# Questions for an antibody facing acyl carrier protein

The target is acyl carrier protein from Alphaproteobacteria.

Target sequence: MSVSEDTFNTLCQLLEPFNTAKIALKPDTDISADLNIDSVTVMDFVMEVEDRFNIDIPLNVLSETRSLGDLVKVVDARLAKV

Starting antibody, heavy and light variable domains, each numbered sequentially: VH: QVQLVQSGAEVKKPGSSVKVSCKASGGIIRNLIISWVRQAPGQGLEWMGWIIPIFGETNYAQKFQGRVIITADESSNTAYMELNSLKSEDTAVYYCAKISKLIGSGDNAGRTVALDIWGQGTMVTVSS VL: DIVLTQTPLSLPVSLGDQASISCRSSQSLVSSRGVNELHWYLQKPGQSPKLLIYKASNRRSGVPDRFSGSGSGTDFTLKISRVEAEDLGVYFCSQADPGKPFTFGAGTKLELK

Here is the predicted structure of the unmutated complex.
């Protein structure tokens, strides 16, 4: 099934400060590799995501998350558990 | 609750090295971010660096770059800080501390990089 | 590096006094999220530092409500409405930003007159 469009659009908004190359953000976009940002910067972005959605994303779950679409799924799953 | 227990006090000669351990309980070291902070007698706090074991990454304060090695061993659930080429001004209490990554609904130290759990400290004395 | 300047460095009080400690940052501590990454620690004599206040104004669980933090940008204040003996020690402000050095203020010693 497709990723949540509302969650995806919100993640794109939050990721925009890190998208200095202005690439088109897609569900298959690799957050670290395609935006050329390191793990600490990805962690900073994810903390903004956690604050925006008022959710927890454990470090081990984050370490297995590569794409924006993967992150949408993680966010949606955490929202459902609340 | 995570707890951090450090190795005992050490007396060292100038030019030698020290390796301080920081054993985690109530949590798995791989899932933590561990900082090292020192405090010379009667002085303030000085950040030395951190390790993110799950990403295999370290970050060292510029002052200590080249002299400090921070590691983590998942099998013993222990983080380590090694400081080389010791000088008398390295005499200090050395602390390990966990960076808060826990995020709760609005009322704890989550979603920040504050140091929420500290070890008891390890006195390292460098004297001839 | 961000420099944190605490004033005063020593604050003599009587029990029951209100105490106020200032921390001024050389740069704004407001993140892109609008959050002040300024934290306060208390180190009691012979003990490790303990986190009191995170993100400028949030009390950590178990911290008495006589402690309050305020401020934004570059100017931050920690207040104790009624000092108790267990509050004595050294207070540190700190800033933290992922991927950058953590820095601490020099400390403010809260001590009896």
């Amino acid at each position: 099934m497709s990723v949540s469009e509302d969650t995806f659009n919100t993640l794109c908004q939050l990721l925009e400060p890190f998208n200095t190359a202005k690439i088109a953000l897609k569900p298959d976009t690799d957050i670290s590799a395609d935006l050329n940002i390191d793990s600490v910067t990805v962690m900073d972005f994810v903390m903004e995501v956690e604050d925006r959605f008022n959710i927890d994303i454990p470090l081990n779950v984050l370490s297995e998350t590569r794409s924006l679409g993967d992150l949408v799924k993680v966010v949606d799953a955490r929202l459902a558990k609340v | 609750q995570v707890q951090l227990v450090q190795s005992g006090a050490e007396v060292k000669k100038p030019g030698s090295s020290v390796k301080v351990s920081c054993k985690a309980s109530g949590g798995i070291i791989r899932n933590l971010i561990i900082s090292w902070v020192r405090q010379a007698p009667g002085q303030g706090l000085e950040w030395m660096g951190w390790i993110i074991p799950i990403f295999g990454e370290t970050n060292y304060a510029q002052k200590f770059q080249g002299r400090v090695i921070i590691t983590a061993d998942e099998s013993s659930n222990t983080a380590y800080m090694e400081l080389n080429s010791l000088k008398s001004e390295d005499t200090a209490v050395y602390y390990c501390a966990k960076i808060s990554k826990l995020i709760g609904s609005g009322d704890n130290a989550g979603r920040t990089v504050a140091l929420d759990i500290w070890g008891q400290g390890t006195m390292v004395t460098v004297s001839s | 590096d961000i420099v944190l300047t605490q004033t005063p460095l020593s604050l003599p009080v009587s029990l029951g006094d209100q105490a106020s400690i200032s921390c001024r940052s050389s740069q704004s501590l407001v993140s892109s999220r609008g959050v002040n990454e300024l934290h306060w620690y208390l180190q009691k004599p012979g003990q490790s530092p303990k986190l009191l206040i995170y993100k400028a104004s949030n009390r950590r669980s178990g911290v008495p409500d006589r402690f309050s933090g305020s401020g934004s940008g570059t100017d931050f204040t920690l207040k104790i409405s009624r000092v108790e003996a267990e509050d004595l020690g050294v207070y540190f402000c700190s800033q933290a930003d992922p991927g950058k050095p953590f820095t601490f203020g020099a400390g403010t010693k809260l001590e009896l007159k």

Every structure and every effect discussed here is computed by a model, and no experiment has confirmed any of it.

## Trial 1: light Pro98Leu

Problem: Light Pro98 sits in the third CDR loop of the light chain, lightly touching the target's Val40, Met43, Asp44 and Met47. Does Pro98Leu cost us anything in binding to the target?

Solution: No, it is predicted to gain binding, and Leu98 enters the working design. The new side chain settles against target Met43, a firmer contact than proline makes. A flexible nonpolar side chain probably suits this nonpolar neighbor. Heavy Phe55 also reaches Met43, although heavy Arg111 loses its salt bridge with target Asp51.

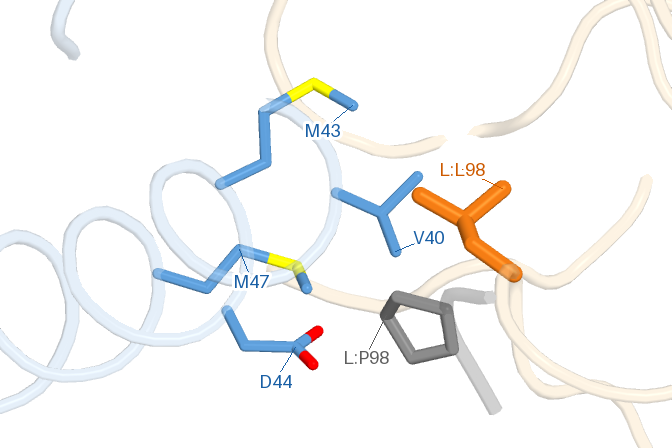
Light Pro98Leu, with the old side chain in gray, the new one in orange and the target's Val40, Met43, Asp44 and Met47 in blue. Here and below, any dashes link polar atoms that lie close in one sampled model; a bond that most other predictions lack is treated as absent in the text.

## Trial 2: light Gly99Thr

Problem: Next door, light Gly99 only grazes target Val40. Does the Gly99Thr variant hold on to the target more tightly?

Solution: Seemingly not; its predicted grip stays similar, and the working design keeps Gly99. Threonine grazes Val40 much as glycine does. Heavy Arg111 regains its salt bridge with target Asp51, yet that brings no visible benefit overall.

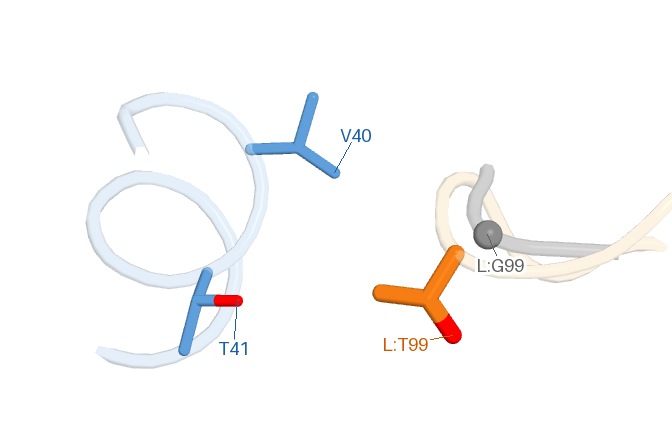
Light Gly99Thr beside the target's Val40 and Thr41.

## Trial 3: heavy Arg111Tyr

Problem: Heavy Arg111, in the third CDR loop of the heavy chain, lies against the target's Glu50, Asp51, Asn54 and Ile55, and its side chain hydrogen-bonds to the backbone of Ile55. Does Arg111Tyr make the binder–target association less stable?

Solution: No, the association is predicted to become far more stable, and Tyr111 joins the working design. Tyrosine keeps the bond to Ile55's backbone, rests on target Met47 and Glu50, and forms a hydrogen bond to Asp51 through its own backbone. The gain probably owes something to the aromatic ring meeting nonpolar Met47. Nearby, heavy Lys101 now pairs with target Asp56.

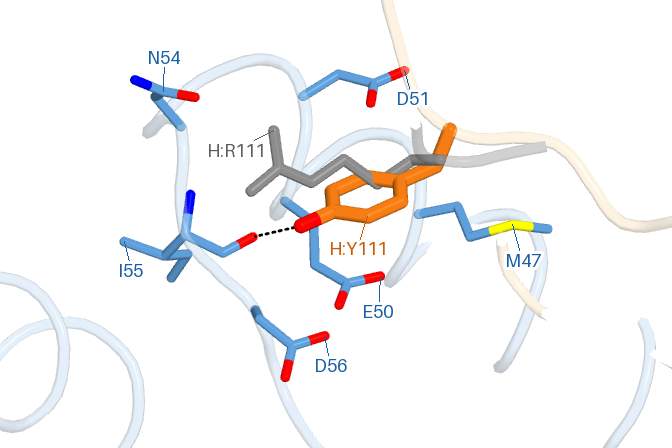
Heavy Arg111Tyr beside the target's Met47, Glu50, Asp51, Asn54, Ile55 and Asp56.

## Trial 4: heavy Lys101Met

Problem: Heavy Lys101, in the same loop, forms salt bridges with target Glu50 and Asp56, hydrogen-bonds to the backbone of Ile57 and lies along Met47. Does Lys101Met impair binding of this binder to the target?

Solution: Yes, predicted binding is badly impaired, so the working design keeps Lys101. The model does not place Met101 with confidence, so its new contacts cannot be read. The likely reason is the lost positive charge: methionine cannot form a salt bridge with either acid.

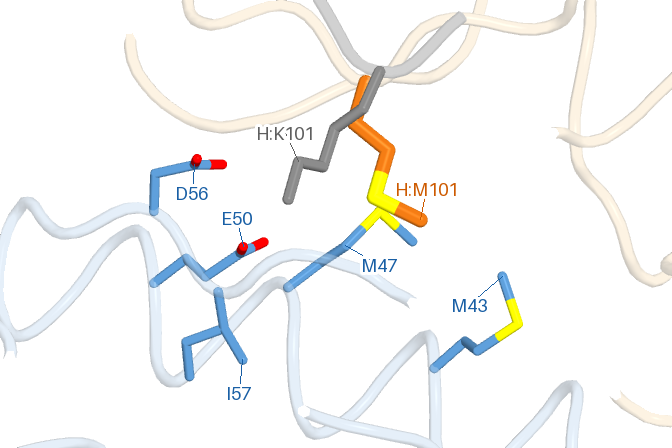
Heavy Lys101Met beside the target's Met43, Met47, Glu50, Asp56 and Ile57.

## Trial 5: light Gly99Val

Problem: We return to light Gly99, still just grazing target Val40. How is the thermodynamic favorability of binding affected by Gly99Val?

Solution: It is predicted to go down, and glycine stays. The contacts do not explain why. Valine grazes Val40 as glycine does, and light Arg33 even gains a salt bridge with target Asp44.

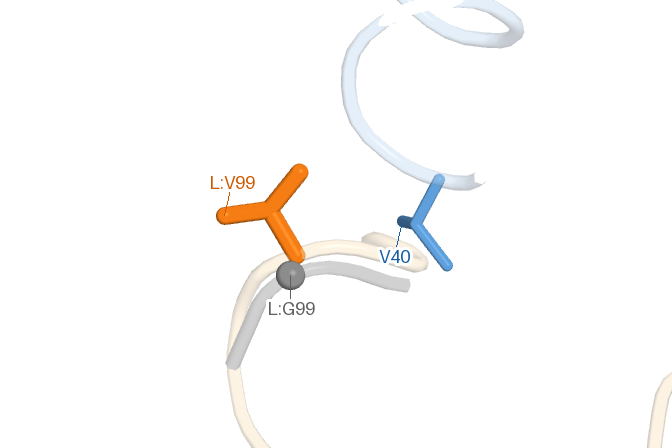
Light Gly99Val beside the target's Val40.

## Trial 6: light Gly99Asn

Problem: At the same light-chain position, the substitution is now a polar one. Does Gly99Asn confer improved recognition of the target?

Solution: No; predicted recognition is unaffected, and the working design does not change. Asparagine does gain a hydrogen bond to target Asp44, which glycine has no side chain to make. Evidently one new polar contact need not move the overall prediction.

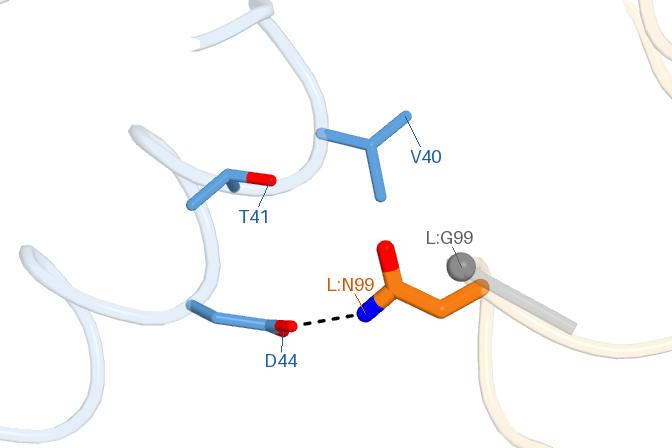
Light Gly99Asn beside the target's Val40, Thr41 and Asp44.

## Trial 7: heavy Ile103Arg, Gly110Lys and Tyr111Leu with light Gly99Asn

Problem: Four substitutions arrive together. Heavy Ile103 has no steady contact with the target, heavy Gly110 grazes Asp51, heavy Tyr111 sits on Met47 and Glu50, and light Gly99 grazes Val40. Does the set cost us anything in binding to the target?

Solution: No, it is predicted to gain binding, and all four are carried forward. Arg103 forms salt bridges with target Asp51 and Asp56 and hydrogen-bonds to the backbone of Glu50 and Ile55. Lys110 pairs with Glu48. Leu111 keeps the contacts with Met47 and Glu50 but gives up tyrosine's bond to Ile55, while Asn99 bonds to Asp44. Two added positive charges facing acidic residues may well help. Asn99 alone leaves the prediction level, but the three heavy-chain changes cannot be separated.

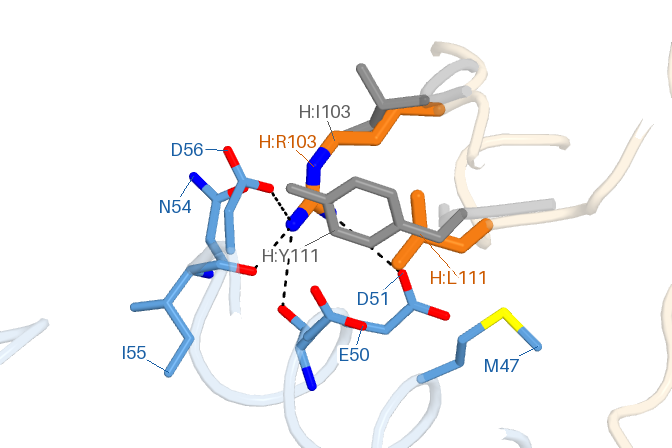
Heavy Tyr111Leu and Ile103Arg beside the target's Met47, Glu50, Asp51, Asn54, Ile55 and Asp56.

## Trial 8: heavy Val113Ile

Problem: Heavy Val113, late in the third heavy loop, rests on target Met47. Does the Val113Ile variant hold on to the target more tightly?

Solution: Seemingly not; its predicted grip stays similar, and valine remains. Isoleucine touches Met47 more lightly, and heavy Lys110 loses its salt bridge with Glu48, but neither change costs much. The two side chains are both nonpolar and close in size, which may be why.

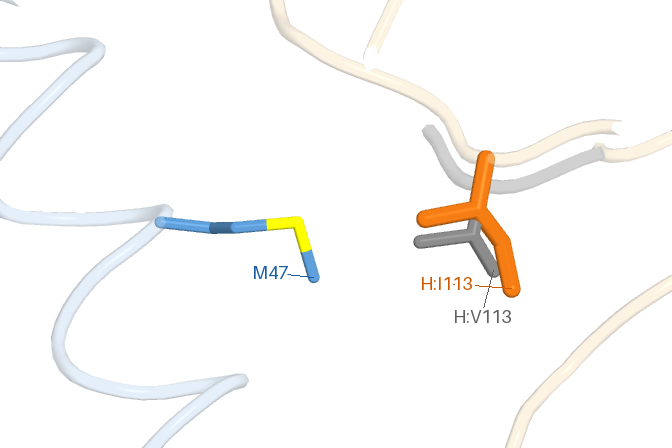
Heavy Val113Ile beside the target's Met47.

## Trial 9: heavy Val113Leu

Problem: The same valine is now exchanged for leucine. Does Val113Leu make the binder–target association less stable?

Solution: No, predicted stability is about the same, and the working design stands. Leucine keeps the contact with target Met47, and heavy Lys101 adds one with Glu50. This position seems tolerant of modest nonpolar side chains.

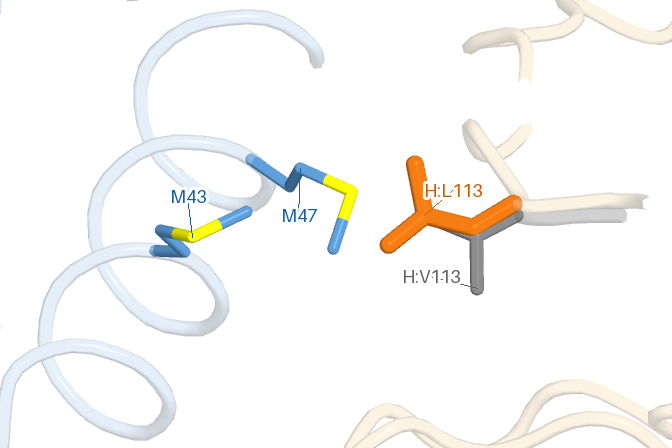
Heavy Val113Leu beside the target's Met43 and Met47.

## Trial 10: heavy Leu111Ala

Problem: Heavy Leu111 covers target Met47, Glu50 and Asp51, and its backbone hydrogen-bonds to Asp51. Does Leu111Ala impair binding of this binder to the target?

Solution: Yes, predicted binding is impaired, and leucine stays. Alanine keeps the backbone bond and touches Met47, but no longer reaches Glu50 or Asp51. The smaller side chain probably leaves too little contact. Elsewhere, Arg103 loses its link to Asp56 and Lys110 its link to Glu48, while Lys101 gains one to Asp56.

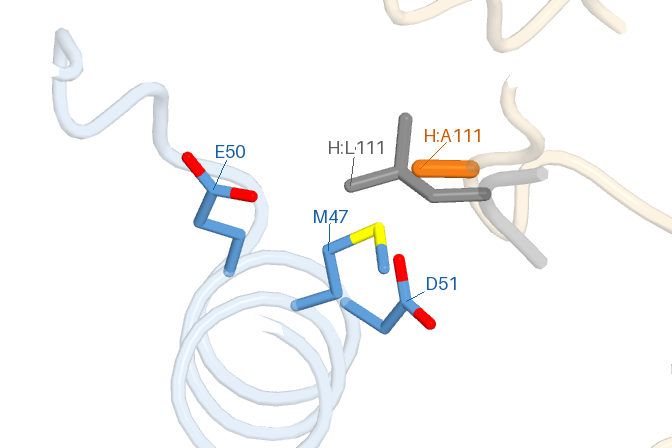
Heavy Leu111Ala beside the target's Met47, Glu50 and Asp51.

## Trial 11: light Asn99Tyr

Problem: Light Asn99, now part of the working design, hydrogen-bonds to target Asp44. How is the thermodynamic favorability of binding affected by Asn99Tyr?

Solution: It is predicted to go down sharply, so asparagine stays. Tyrosine trades the bond to Asp44 for contact with target Val40 and Thr41. The lost bond is a doubtful culprit, since glycine does without it at no cost. The bulk of the ring is a likelier one.

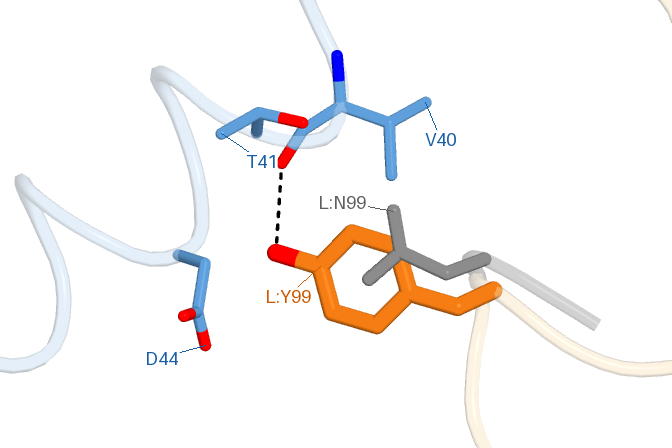
Light Asn99Tyr beside the target's Val40, Thr41 and Asp44.

## Trial 12: heavy Leu111Ile

Problem: Back at heavy position 111, leucine is exchanged for a side chain of equal size but different branching. Does Leu111Ile confer improved recognition of the target?

Solution: No; predicted recognition is unaffected, and leucine is retained. Isoleucine keeps every contact, with Met47, Glu50 and Asp51, along with the backbone bond to Asp51. Similar size and polarity plausibly give a similar result.

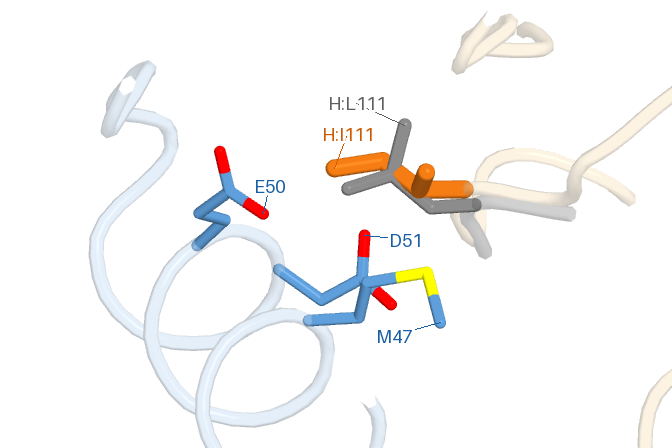
Heavy Leu111Ile beside the target's Met47, Glu50 and Asp51.

## Trial 13: heavy Arg103Lys

Problem: Heavy Arg103 has salt bridges with target Asp51 and Asp56 and side-chain bonds to the backbone of Glu50 and Ile55. Does Arg103Lys cost us anything in binding to the target?

Solution: No cost; binding is predicted to hold, and arginine stays. Lysine gives up all those links for one hydrogen bond to target Asn54, while heavy Lys101 picks up a salt bridge with Asp56. The positive charge remains near the acids, which may be what matters here.

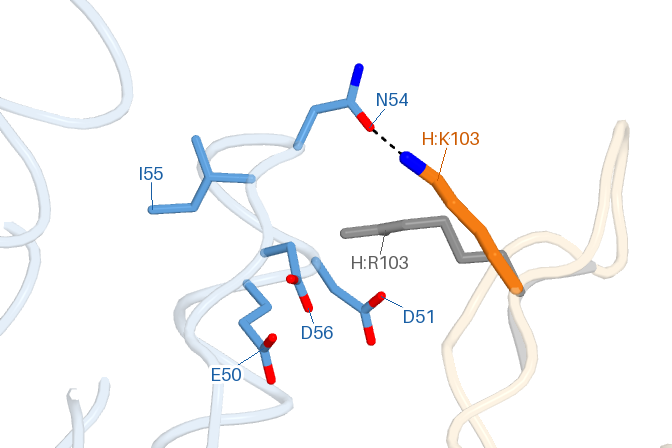
Heavy Arg103Lys beside the target's Glu50, Asp51, Asn54, Ile55 and Asp56.

## Trial 14: heavy Lys101Phe, Asn108Gly and Lys110Gly with light Asn99Lys

Problem: Another set of four. Heavy Lys101 and Lys110 pair with target Glu50 and Glu48, heavy Asn108 has no steady contact, and light Asn99 bonds to Asp44. Does this variant hold on to the target more tightly?

Solution: Seemingly not; its predicted grip loosens greatly, and none of the four is kept. Phe101 lies on target Met43 and Met47 but forms no salt bridge, and Gly110 merely grazes Asp51. Lys99 gains a salt bridge with Asp44 and a bond to Thr41. The blame cannot be divided, though losing Lys101 is a plausible part of it, given the earlier methionine result.

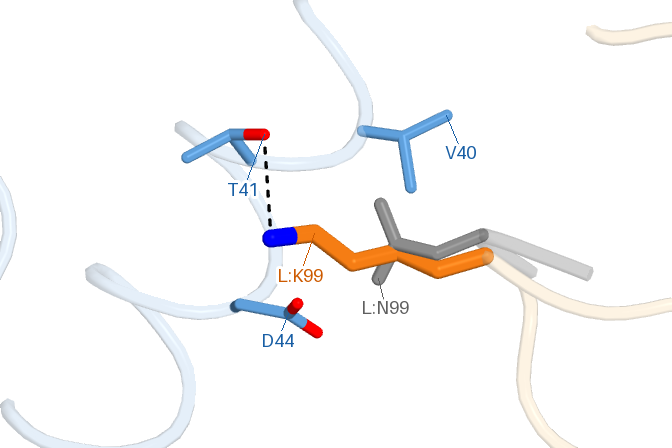
Light Asn99Lys beside the target's Val40, Thr41 and Asp44.

## Trial 15: light Asn99Pro

Problem: Light Asn99 is tested once more, this time against a rigid side chain. Does Asn99Pro make the binder–target association less stable?

Solution: Yes, the association is predicted to become far less stable, and asparagine stays. Proline leaves Asp44 and rests on target Val40. Contacts also vanish at a distance: heavy Phe55 with Leu59, Arg103 with Asp56, Lys110 with Glu48. Proline's rigidity may disturb the loop, but the contacts alone do not prove it.

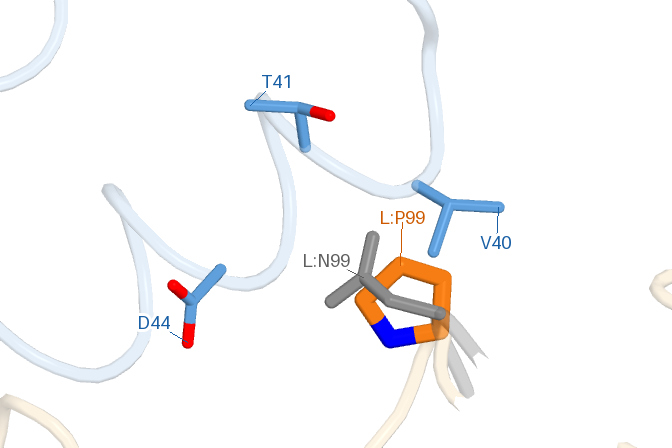
Light Asn99Pro beside the target's Val40, Thr41 and Asp44.

## Trial 16: light Leu98Met

Problem: Light Leu98 now rests on target Val40. Does Leu98Met impair binding of this binder to the target?

Solution: No; predicted binding is left intact, and leucine stays. Methionine touches Val40 and Met43 only lightly. It is still a flexible, nonpolar side chain, which probably explains the even result.

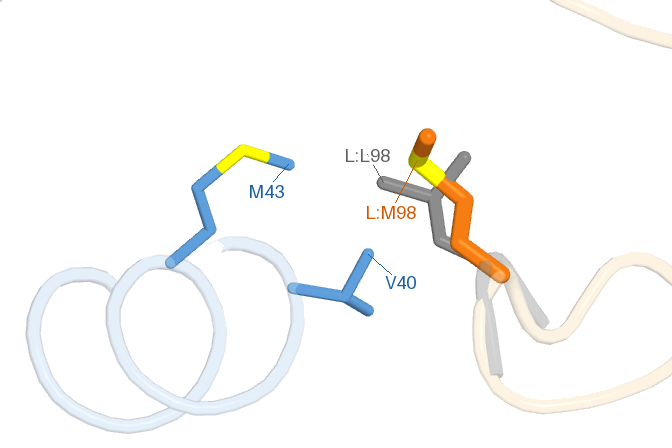
Light Leu98Met beside the target's Val40 and Met43.

## Trial 17: heavy Ile54Val

Problem: Heavy Ile54, in the second CDR loop, lies against target Leu59, Asn60 and Ser63. How is the thermodynamic favorability of binding affected by Ile54Val?

Solution: It is predicted to be unaffected, and isoleucine stays. The shorter valine keeps only the contact with Ser63, so the others seem to be worth little on their own.

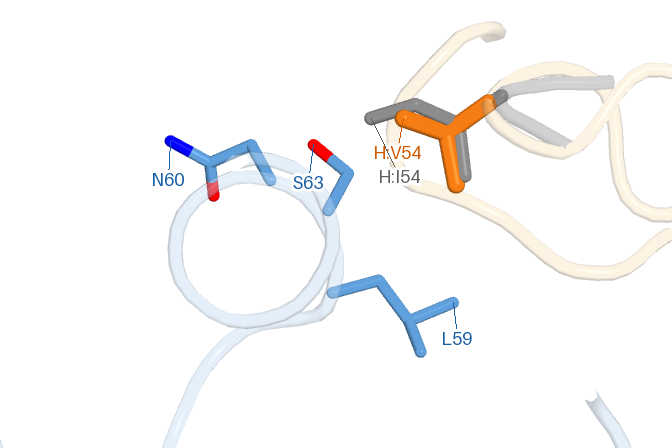
Heavy Ile54Val beside the target's Leu59, Asn60 and Ser63.

## Trial 18: heavy Ile52Glu

Problem: Heavy Ile52, in the same loop, lightly touches target Val40, Met43 and Leu59. Does Ile52Glu confer improved recognition of the target?

Solution: No, predicted recognition worsens greatly, and isoleucine stays. Glutamate gains a hydrogen bond to target Ser39 and lies on Met43, but heavy Phe55 loses Met43 and Leu59. A negative charge probably fits poorly among these nonpolar residues.

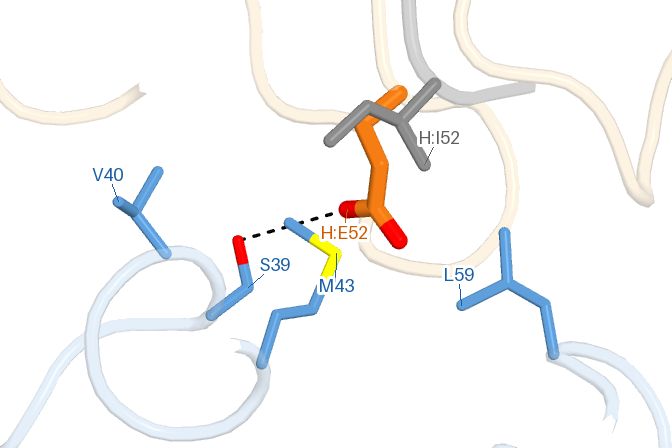
Heavy Ile52Glu beside the target's Ser39, Val40, Met43 and Leu59.

## The design that remains

The best design overall is the one formed in Trial 7. It carries heavy Ile103Arg, Gly110Lys and Arg111Leu (by way of tyrosine), with light Pro98Leu and Gly99Asn. It is predicted to bind far better than the starting antibody.

Final design: VH: QVQLVQSGAEVKKPGSSVKVSCKASGGIIRNLIISWVRQAPGQGLEWMGWIIPIFGETNYAQKFQGRVIITADESSNTAYMELNSLKSEDTAVYYCAKISKLRGSGDNAKLTVALDIWGQGTMVTVSS VL: DIVLTQTPLSLPVSLGDQASISCRSSQSLVSSRGVNELHWYLQKPGQSPKLLIYKASNRRSGVPDRFSGSGSGTDFTLKISRVEAEDLGVYFCSQADLNKPFTFGAGTKLELK

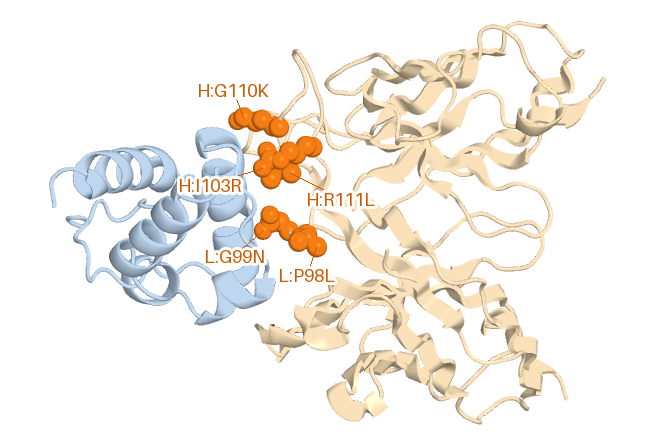
The whole final complex, with the target in pale blue, the binder in pale orange and the side chains that differ from the start as orange spheres.

## What this target wants from a binder

The predictions favor positive charge opposite the target's acids, Glu48, Glu50, Asp51 and Asp56. Heavy position 101 shows this best: lysine serves, methionine alone is very costly, and phenylalanine appears only in a failing set. At heavy 103, arginine and lysine rank level. Lysine at heavy 110 arrives in a winning set, so its own worth is unproven.

Near target Met47, heavy 111 favors a nonpolar or aromatic side chain with some reach. Tyrosine beats arginine, leucine and isoleucine tie, and alanine falls short. Heavy 113 accepts valine, isoleucine or leucine.

Around target Val40, Met43 and Leu59, the advice is to stay nonpolar: leucine or methionine at light 98, isoleucine rather than glutamate at heavy 52. Slightly further along, heavy 54 takes isoleucine or valine.

Light 99 calls for restraint. Glycine, threonine and asparagine rank level, valine is worse, and tyrosine and proline are much worse. Lysine there is seen only in a losing set, so its own effect stays open.